# Substitutions in a minibinder against a bacterial polyketide cyclase/dehydrase

The target is a bacterial polyketide cyclase/dehydrase.

Target sequence: MSRRLVLISRWRLETSRERLWELLVDPLGWPRWWPHLVGVRRVASGDSDGIGTGYAFRWRSGIGYTVRIVMTTRRADAPRELEGTANGDLSGIGLWVIEEDPPSAVRLTYRWDVELRKPWMRCLAPLLRRVFARRHFAVMAGGAAGMARELACRVSDIEEWSAISPVPDATRNR

Starting minibinder: MVFTFSEEELAALARRFAAWLRRRGRAGASSEAELKRDLEAFLKEEGLPPGPNFRALYIYLRFFRR

Predicted structure:
């Protein structure tokens, strides 16, 4: 529990699902507009539907640590959902969901459900999980601002969600 | 701003919502719009403030419970 983070970011963007989808499915282009993203390279080719395509990412937290992960596409339901598995310094699932928000906008959600794998992060997670969450949200906020600039649209209605787990209690095994 | 919630509390509220749906003979929403309508009706009947509870429960059901 203390080594697992489930984090949700949501935004309203005044653009179409198709334009946003085209931006999201091109990770090699992300460093041009996503602050904190140091670099991306493709490390695996996917099938004809893009499933299995792998990208290695290097992310700066902004406070002195870097996260390296490989995201492998697990599902691509254009232009609605893009899901990938993460492996590396973190492991788990990243999910983009694009919903219509009439009359002229979309609602973008990113669900990040990961476990900390990097040894120092695992060791310090009980003390630092809020810091890790805050830096994740800062990185995502930079991404949303970058998307808005790239698409020449407004971004609004910013939401960031995380769960607070209760203190574990062995007597609560009902 | 970062919104936080007790997973236990939202899970309990989600169970109340599921029971409410069953009592009304509904199998659960087949669309986003249907889910939003059901949540609005549920919160109204339970006397719960709709803004914060609607948002938290919607996010929980769509994105955390997965």
């Amino acid at each position: 529990m203390s080594r697992r983070l489930v984090l949700i970011s949501r935004w309203r963007l005044e653009t179409s699902r198709e334009r946003l989808w085209e931006l999201l499915v091109d990770p090699l282009g992300w460093p041009r507009w996503w602050p904190h993203l140091v670099g991306v390279r493709r490390v695996a080719s996917g099938d004809s539907d893009g499933i299995g395509t792998g990208y290695a990412f290097r992310w700066r937290s902004g406070i002195g640590y870097t996260v390296r992960i490989v995201m492998t596409t697990r599902r691509a339901d254009a232009p609605r959902e893009l899901e990938g598995t993460a492996n590396g310094d973190l492991s788990g699932i990243g999910l983009w969901v694009i919903e219509e928000d009439p009359p002229s906008a979309v609602r973008l959600t990113y669900r990040w459900d990961v476990e900390l794998r990097k040894p120092w992060m695992r060791c310090l997670a009980p003390l630092l999980r809020r810091v890790f969450a805050r830096r994740h949200f800062a990185v995502m906020a930079g991404g949303a601002a970058g998307m808005a600039r790239e698409l020449a649209c407004r971004v609004s209605d910013i939401e960031e969600w995380s769960a607070i787990s209760p203190v574990p209690d062995a007597t609560r095994n009902r | 701003m970062v919104f936080t919630f007790s997973e236990e509390e939202l899970a309990a509220l989600a169970r109340r919502f599921a029971a409410w749906l069953r009592r009304r003979g509904r199998a659960g929403a087949s669309s986003e719009a249907e889910l939003k309508r059901d949540l609005e009706a549920f919160l109204k009947e339970e006397g719960l403030p709709p803004g914060p509870n609607f948002r938290a429960l919607y996010i929980y059901l769509r994105f955390f419970r997965r």

Every structure and outcome here is a computed prediction, and no affinity has been measured.

## M1->R/F3->Y

Together, M1->R and F3->Y in the binder's N-terminal strand are predicted to strengthen binding, giving a new working design. The starting binder could not be placed reliably. Now R1 makes backbone hydrogen bonds with target I158 and E160, while Y3 does so with E160 and S162 and rests against E159 and W161. The binder effectively extends the target's sheet. Since side chains affect backbone pairing only indirectly, it is unclear which substitution helps.

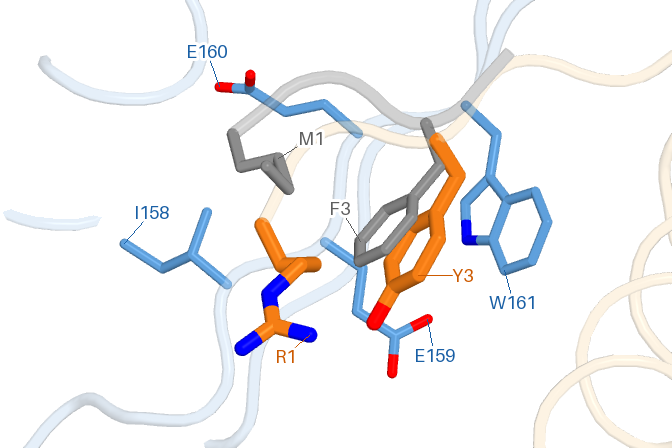
F3->Y and M1->R beside target I158, E159, E160 and W161, with old side chains gray, new ones orange and target residues blue. Only one of the repeated predictions is pictured each time, with dashes for its possible hydrogen bonds; some don't hold up in repeat predictions, and the text doesn't count them.

## V2->R/F64->I

V2->R with F64->I leaves predicted binding about the same, so the working design stands. On the strand, V2 lay against target E160, and arginine forms a salt bridge with it. In helix 3, isoleucine keeps F64's contact with target I8 and its backbone hydrogen bond to R111, but misses V6. Better charge pairing may offset poorer packing, or neither may matter much.

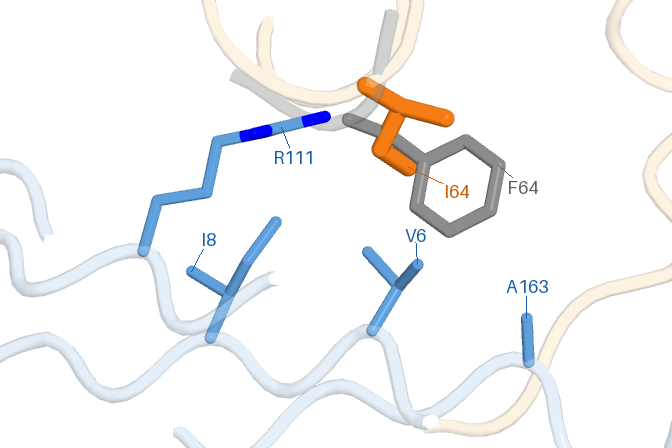
F64->I with target V6, I8, R111 and A163.

## Y3->L/R62->M

The candidate carrying Y3->L and R62->M is predicted to bind more weakly and is dropped. Its position on the target becomes uncertain. Leucine lacks the flat ring that Y3 laid against target E159 and W161, and neutral methionine cannot reproduce the salt bridge from R62, in helix 3, to target E99. Either could explain the loss.

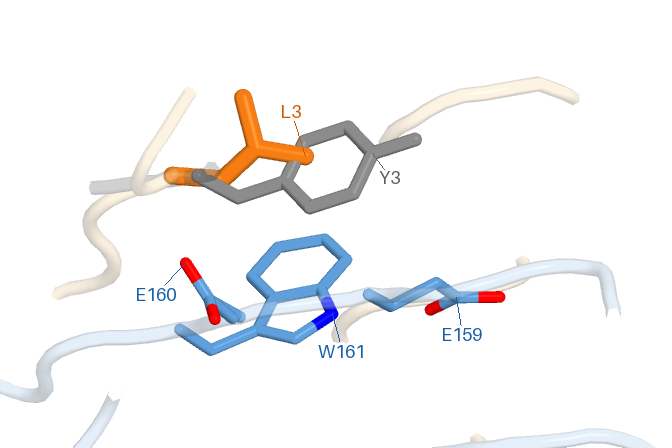
Y3->L with target E159, E160 and W161.

## R55->K

R55->K makes no appreciable difference by the score and is not adopted. Both long, positive side chains reach from helix 3 to target W161, and lysine adds a salt bridge to E159. Exposed ion pairs compete with water, which may be why this one brings no clear benefit.

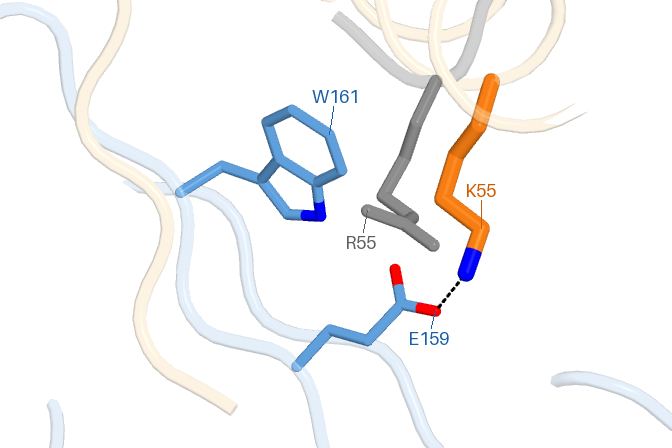
R55->K with target E159 and W161.

## V2->M/F63->H

Combining V2->M with F63->H is predicted to weaken binding, and neither is kept. The binder no longer docks convincingly. V2 contacted target E160, while F63 in helix 3 nestled among I8, V97 and T109, with a backbone hydrogen bond to R111. Polar histidine plausibly suits that largely hydrophobic patch less well, though methionine may contribute too.

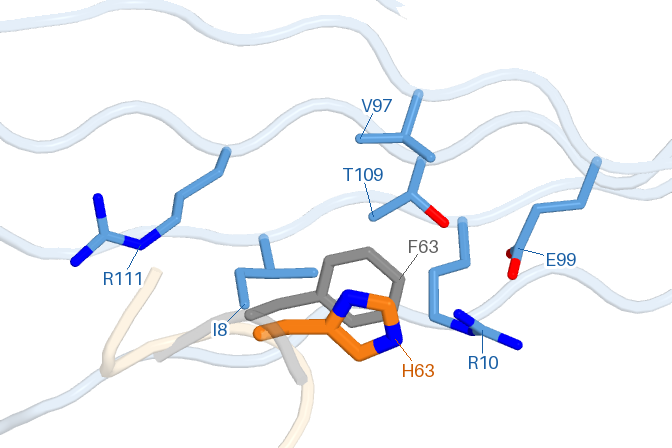
F63->H with target I8, R10, V97, E99, T109 and R111.

## R55->H/I59->F

R55->H and I59->F bring a large predicted loss and are discarded. These residues sit a turn apart on helix 3, where both touched target W161 and I59 also met R10. Two rigid rings may fit that surface poorly, but without a dependable model of the complex this remains an inference.

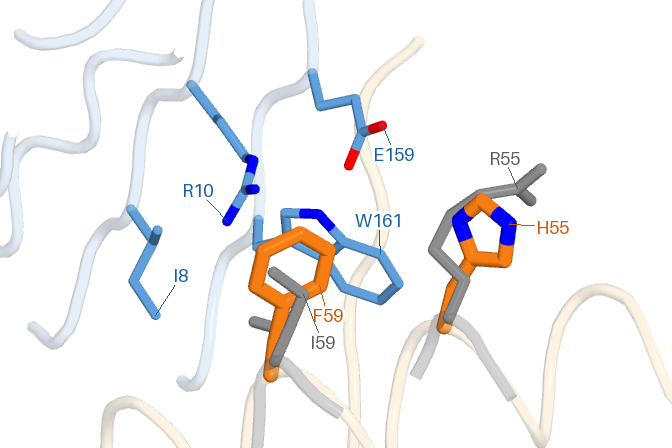
I59->F and R55->H with target I8, R10, E159 and W161.

## F5->R/R66->Y

With F5->R and R66->Y, the candidate is inferior by the score and goes no further. Its placement is unreliable. F5 had covered target W161, S162 and A163 while pairing its backbone with S162 and I164. The terminal R66, though near positive R75, formed a salt bridge with target E81 and leaned on L95 and R111. Adding charge at a packing site and removing it from an ion pair could both be costly.

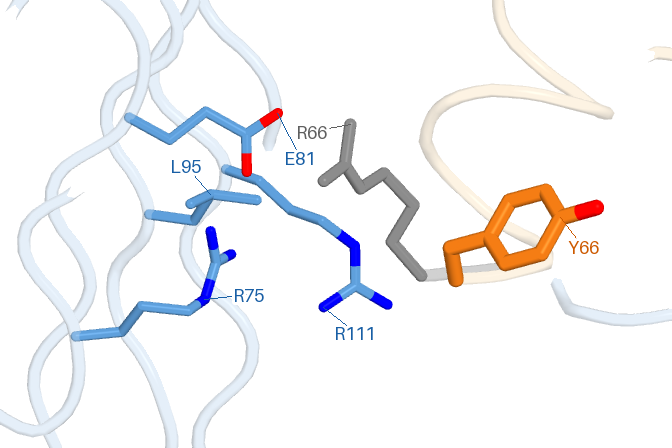
R66->Y with target R75, E81, L95 and R111.

## V2->T/A56->S

V2->T plus A56->S yields a predicted gain, and both enter the working design. Threonine keeps valine's branched shape, well suited to a strand, and its contact with target E160, while adding a hydrogen bond to that residue. In helix 3, serine touches target W161 just as alanine did. The new hydrogen bond is a plausible explanation, but the two effects cannot be separated.

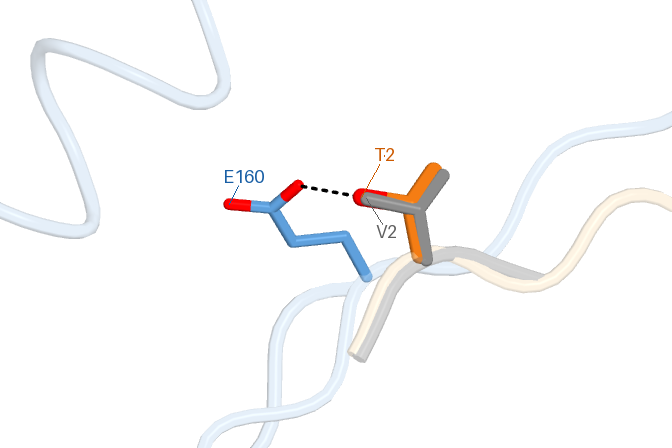
V2->T with target E160.

## E32->D

E32->D is predicted to strengthen binding and is carried forward. In helix 2, either acid sits near the like charge of target E99. Shortening the side chain might ease repulsion, but the acids remain close, and binder S56 loses contact with target W161. The contacts do not really explain the gain.

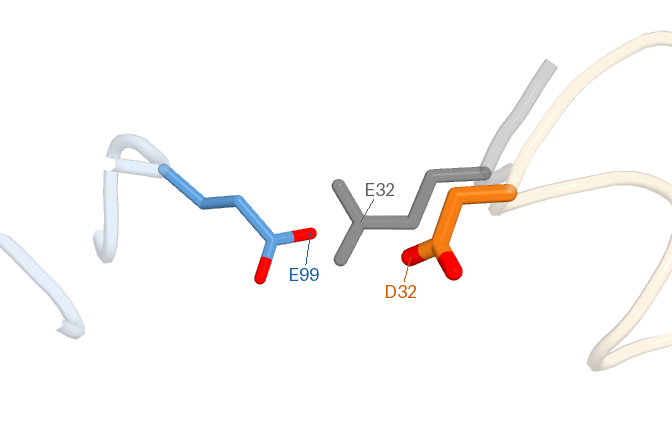
E32->D with target E99.

## F5->Y/D32->N

The pair F5->Y/D32->N is predicted to weaken binding sharply and is rejected. N32 replaces repulsion with a hydrogen bond to target E99. Binder Y58 also bonds to E99, and R55 forms a salt bridge with E159. However, Y5 retains only the packing against target S162 and A163, losing F5's contact with W161 and its backbone bond to S162. Binder F64 also loses its bond to R111. Disturbed strand pairing may outweigh the polar additions.

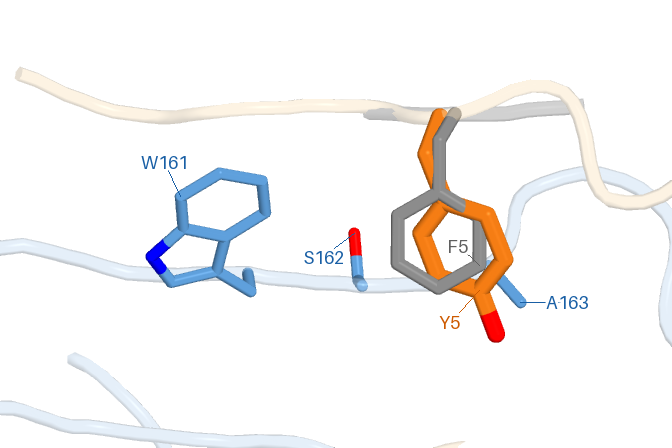
F5->Y with target W161, S162 and A163.

## T2->S/D32->E

T2->S with D32->E is far inferior by the score, so T2 and D32 stay. Serine only grazes target E160, giving up threonine's hydrogen bond and packing, while E32 restores the acid that already fared less well near E99. Binder F63 slips off target I8, and F64 loses its bond to R111. New links from binder F5 to I164 and E7 to R4 apparently cannot compensate.

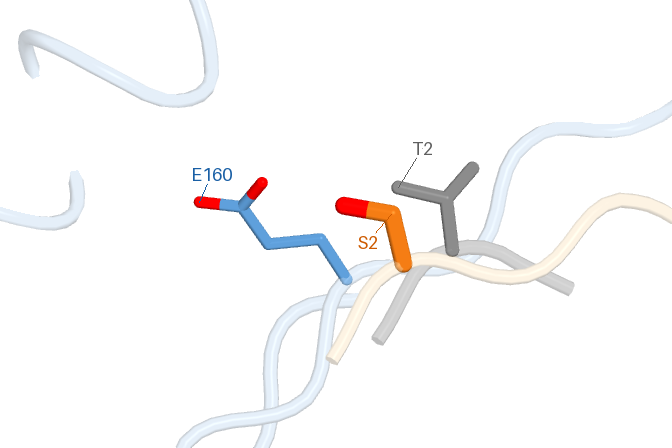
T2->S with target E160.

## R62->M/F63->L

A large predicted loss follows R62->M/F63->L, and the working design is unchanged. No trustworthy binding mode emerges. Methionine removes the charge that paired with target E99, and leucine offers less surface than F63 did to I8, V97 and T109. Both candidates containing M62 have fared poorly, which suggests the salt bridge matters, although each carried another substitution.

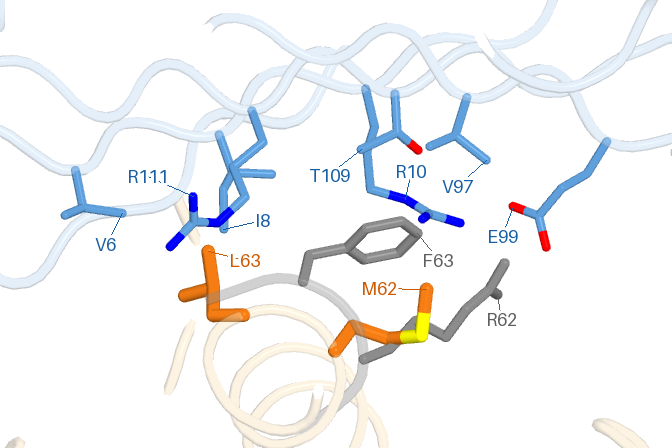
F63->L and R62->M, overlaid on the earlier pose, with target V6, I8, R10, V97, E99, T109 and R111.

## T2->R/F64->I

The T2->R/F64->I candidate is predicted to bind more tightly and becomes the working design. R2 trades threonine's hydrogen bond for a salt bridge with target E160, despite nearby positive R134. I64 keeps contact with target I8 but gives up V6 and the backbone bond to R111. Elsewhere, binder F5 pairs with I164, and E7 and R66 gain salt bridges to R4 and E81, while T4 leaves P166 and F63 leaves I8.

R2 and I64 made little difference earlier, before S56 and D32 were present, so their value seems to depend on context.

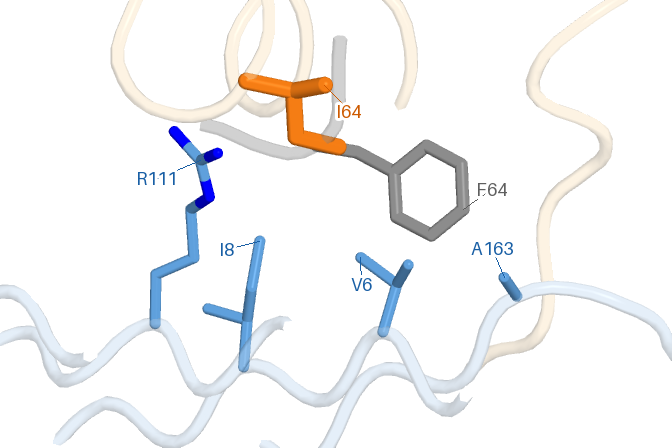
F64->I with target V6, I8, R111 and A163.

## T4->Y

On its own, T4->Y is predicted to weaken binding greatly, and threonine stays. Both side chains touch target I164, but with tyrosine the neighboring binder residue F5 loses its backbone hydrogen bond to I164. R2 gains some packing against target E160. The bulky ring may loosen this end of the strand pairing, though the contact changes are modest for such a large loss.

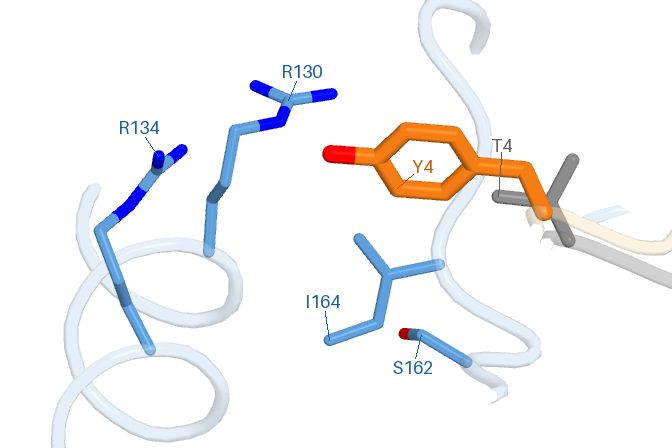
T4->Y with target R130, R134, S162 and I164.

## I64->D/R66->L

I64->D together with R66->L is much inferior by the score and is set aside. The binder's location becomes doubtful. Aspartate puts a charge where isoleucine met hydrophobic target I8, potentially a costly place to shed water. Leucine might still suit target L95, but it cannot replace R66's salt bridge to E81.

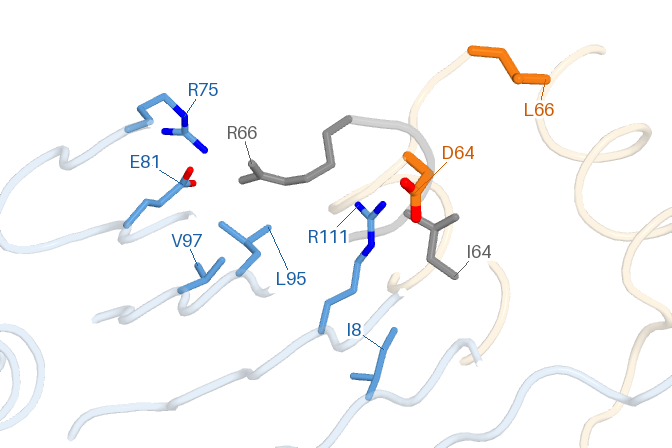
R66->L and I64->D, overlaid on the earlier pose, with target I8, R75, E81, L95, V97 and R111.

## Y3->W/R55->E

Y3->W and R55->E produce a steep predicted loss, and neither is retained. The binder shifts, with E55 leaving target W161 for a salt bridge to R10. W3 touches W161 but lacks tyrosine's contact with E159 and backbone bonds to E160 and S162. R1's backbone pairing and R2's salt bridge also disappear. Binder K36 and Y58 find target E99, but these contacts seem a poor exchange for the paired strand.

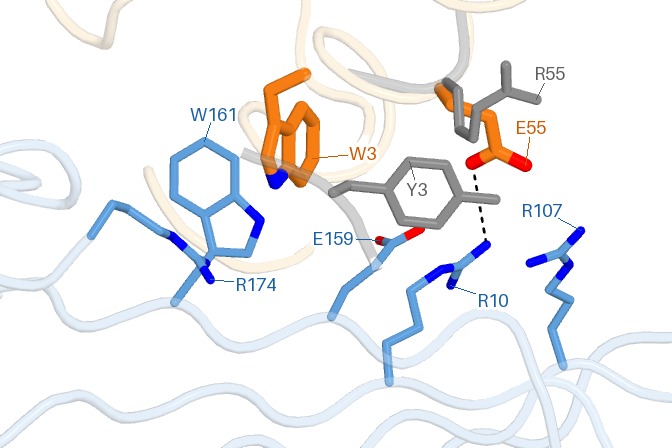
Y3->W and R55->E, with the old binder overlaid on the new pose, beside target R10, R107, E159, W161 and R174.

## E7->K/D32->W

The E7->K/D32->W candidate is predicted to bind far more weakly and is not kept. It cannot be positioned with any certainty. E7, in helix 1, formed a salt bridge with target R4, which lysine would instead repel. Tryptophan removes D32's like charge near target E99 but adds considerable bulk. Either the charge reversal or crowding could be responsible.

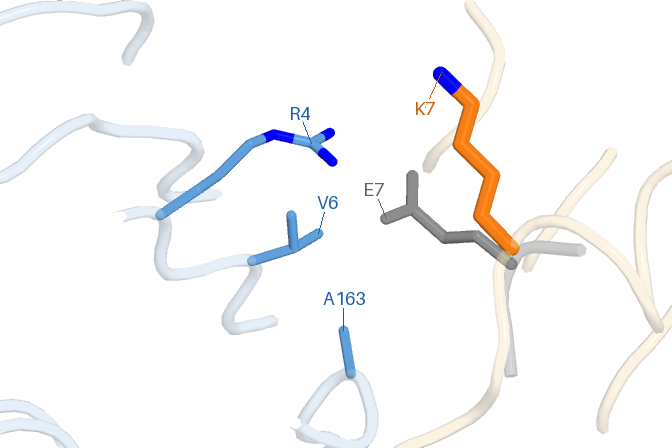
E7->K, overlaid on the earlier pose, with target R4, V6 and A163.

## What this target wants from a binder

The best design overall carries M1->R/V2->R/F3->Y/E32->D/A56->S/F64->I. It is far superior to the start by the score, and its interface is modelled with confidence.

Final sequence: RRYTFSEEELAALARRFAAWLRRRGRAGASSDAELKRDLEAFLKEEGLPPGPNFRSLYIYLRFIRR

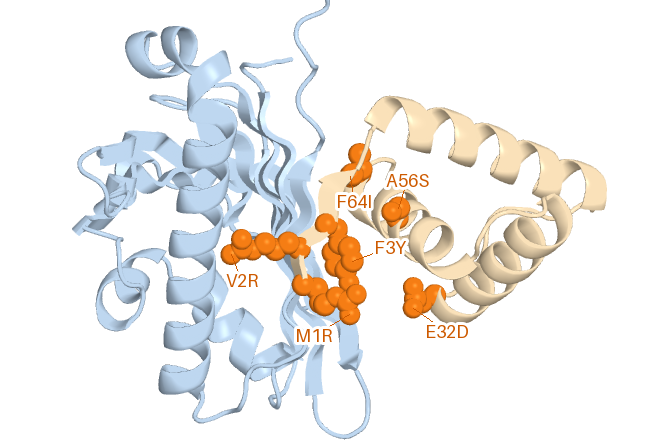
The whole final complex, with the target pale blue, the binder pale orange and side chains that differ from the start as orange spheres.

The predictions favor an N-terminal binder strand whose R1, Y3 and F5 pair backbones with target residues I158 to I164. The rings of Y3 and F5 cover W161, position 2 suits arginine or threonine facing E160, and position 4 prefers compact threonine to tyrosine.

On binder helix 3, they favor a long, positive residue at 55 and isoleucine at 59 against target W161. F63 covers R10, V97 and T109, while a hydrophobic residue at 64, isoleucine or phenylalanine, meets I8. Around these, binder E7, R62 and R66 complement target R4, E99 and E81. Aspartate is preferred to glutamate at binder position 32, for unclear reasons.

Most of these preferences come from paired substitutions, so individual assignments are tentative. Overall, the predictions argue against disturbing the strand pairing, adding bulky rings near it, putting polar groups on the hydrophobic patch, or removing the established complementary charges. An extra salt bridge alone is no assurance of a predicted gain.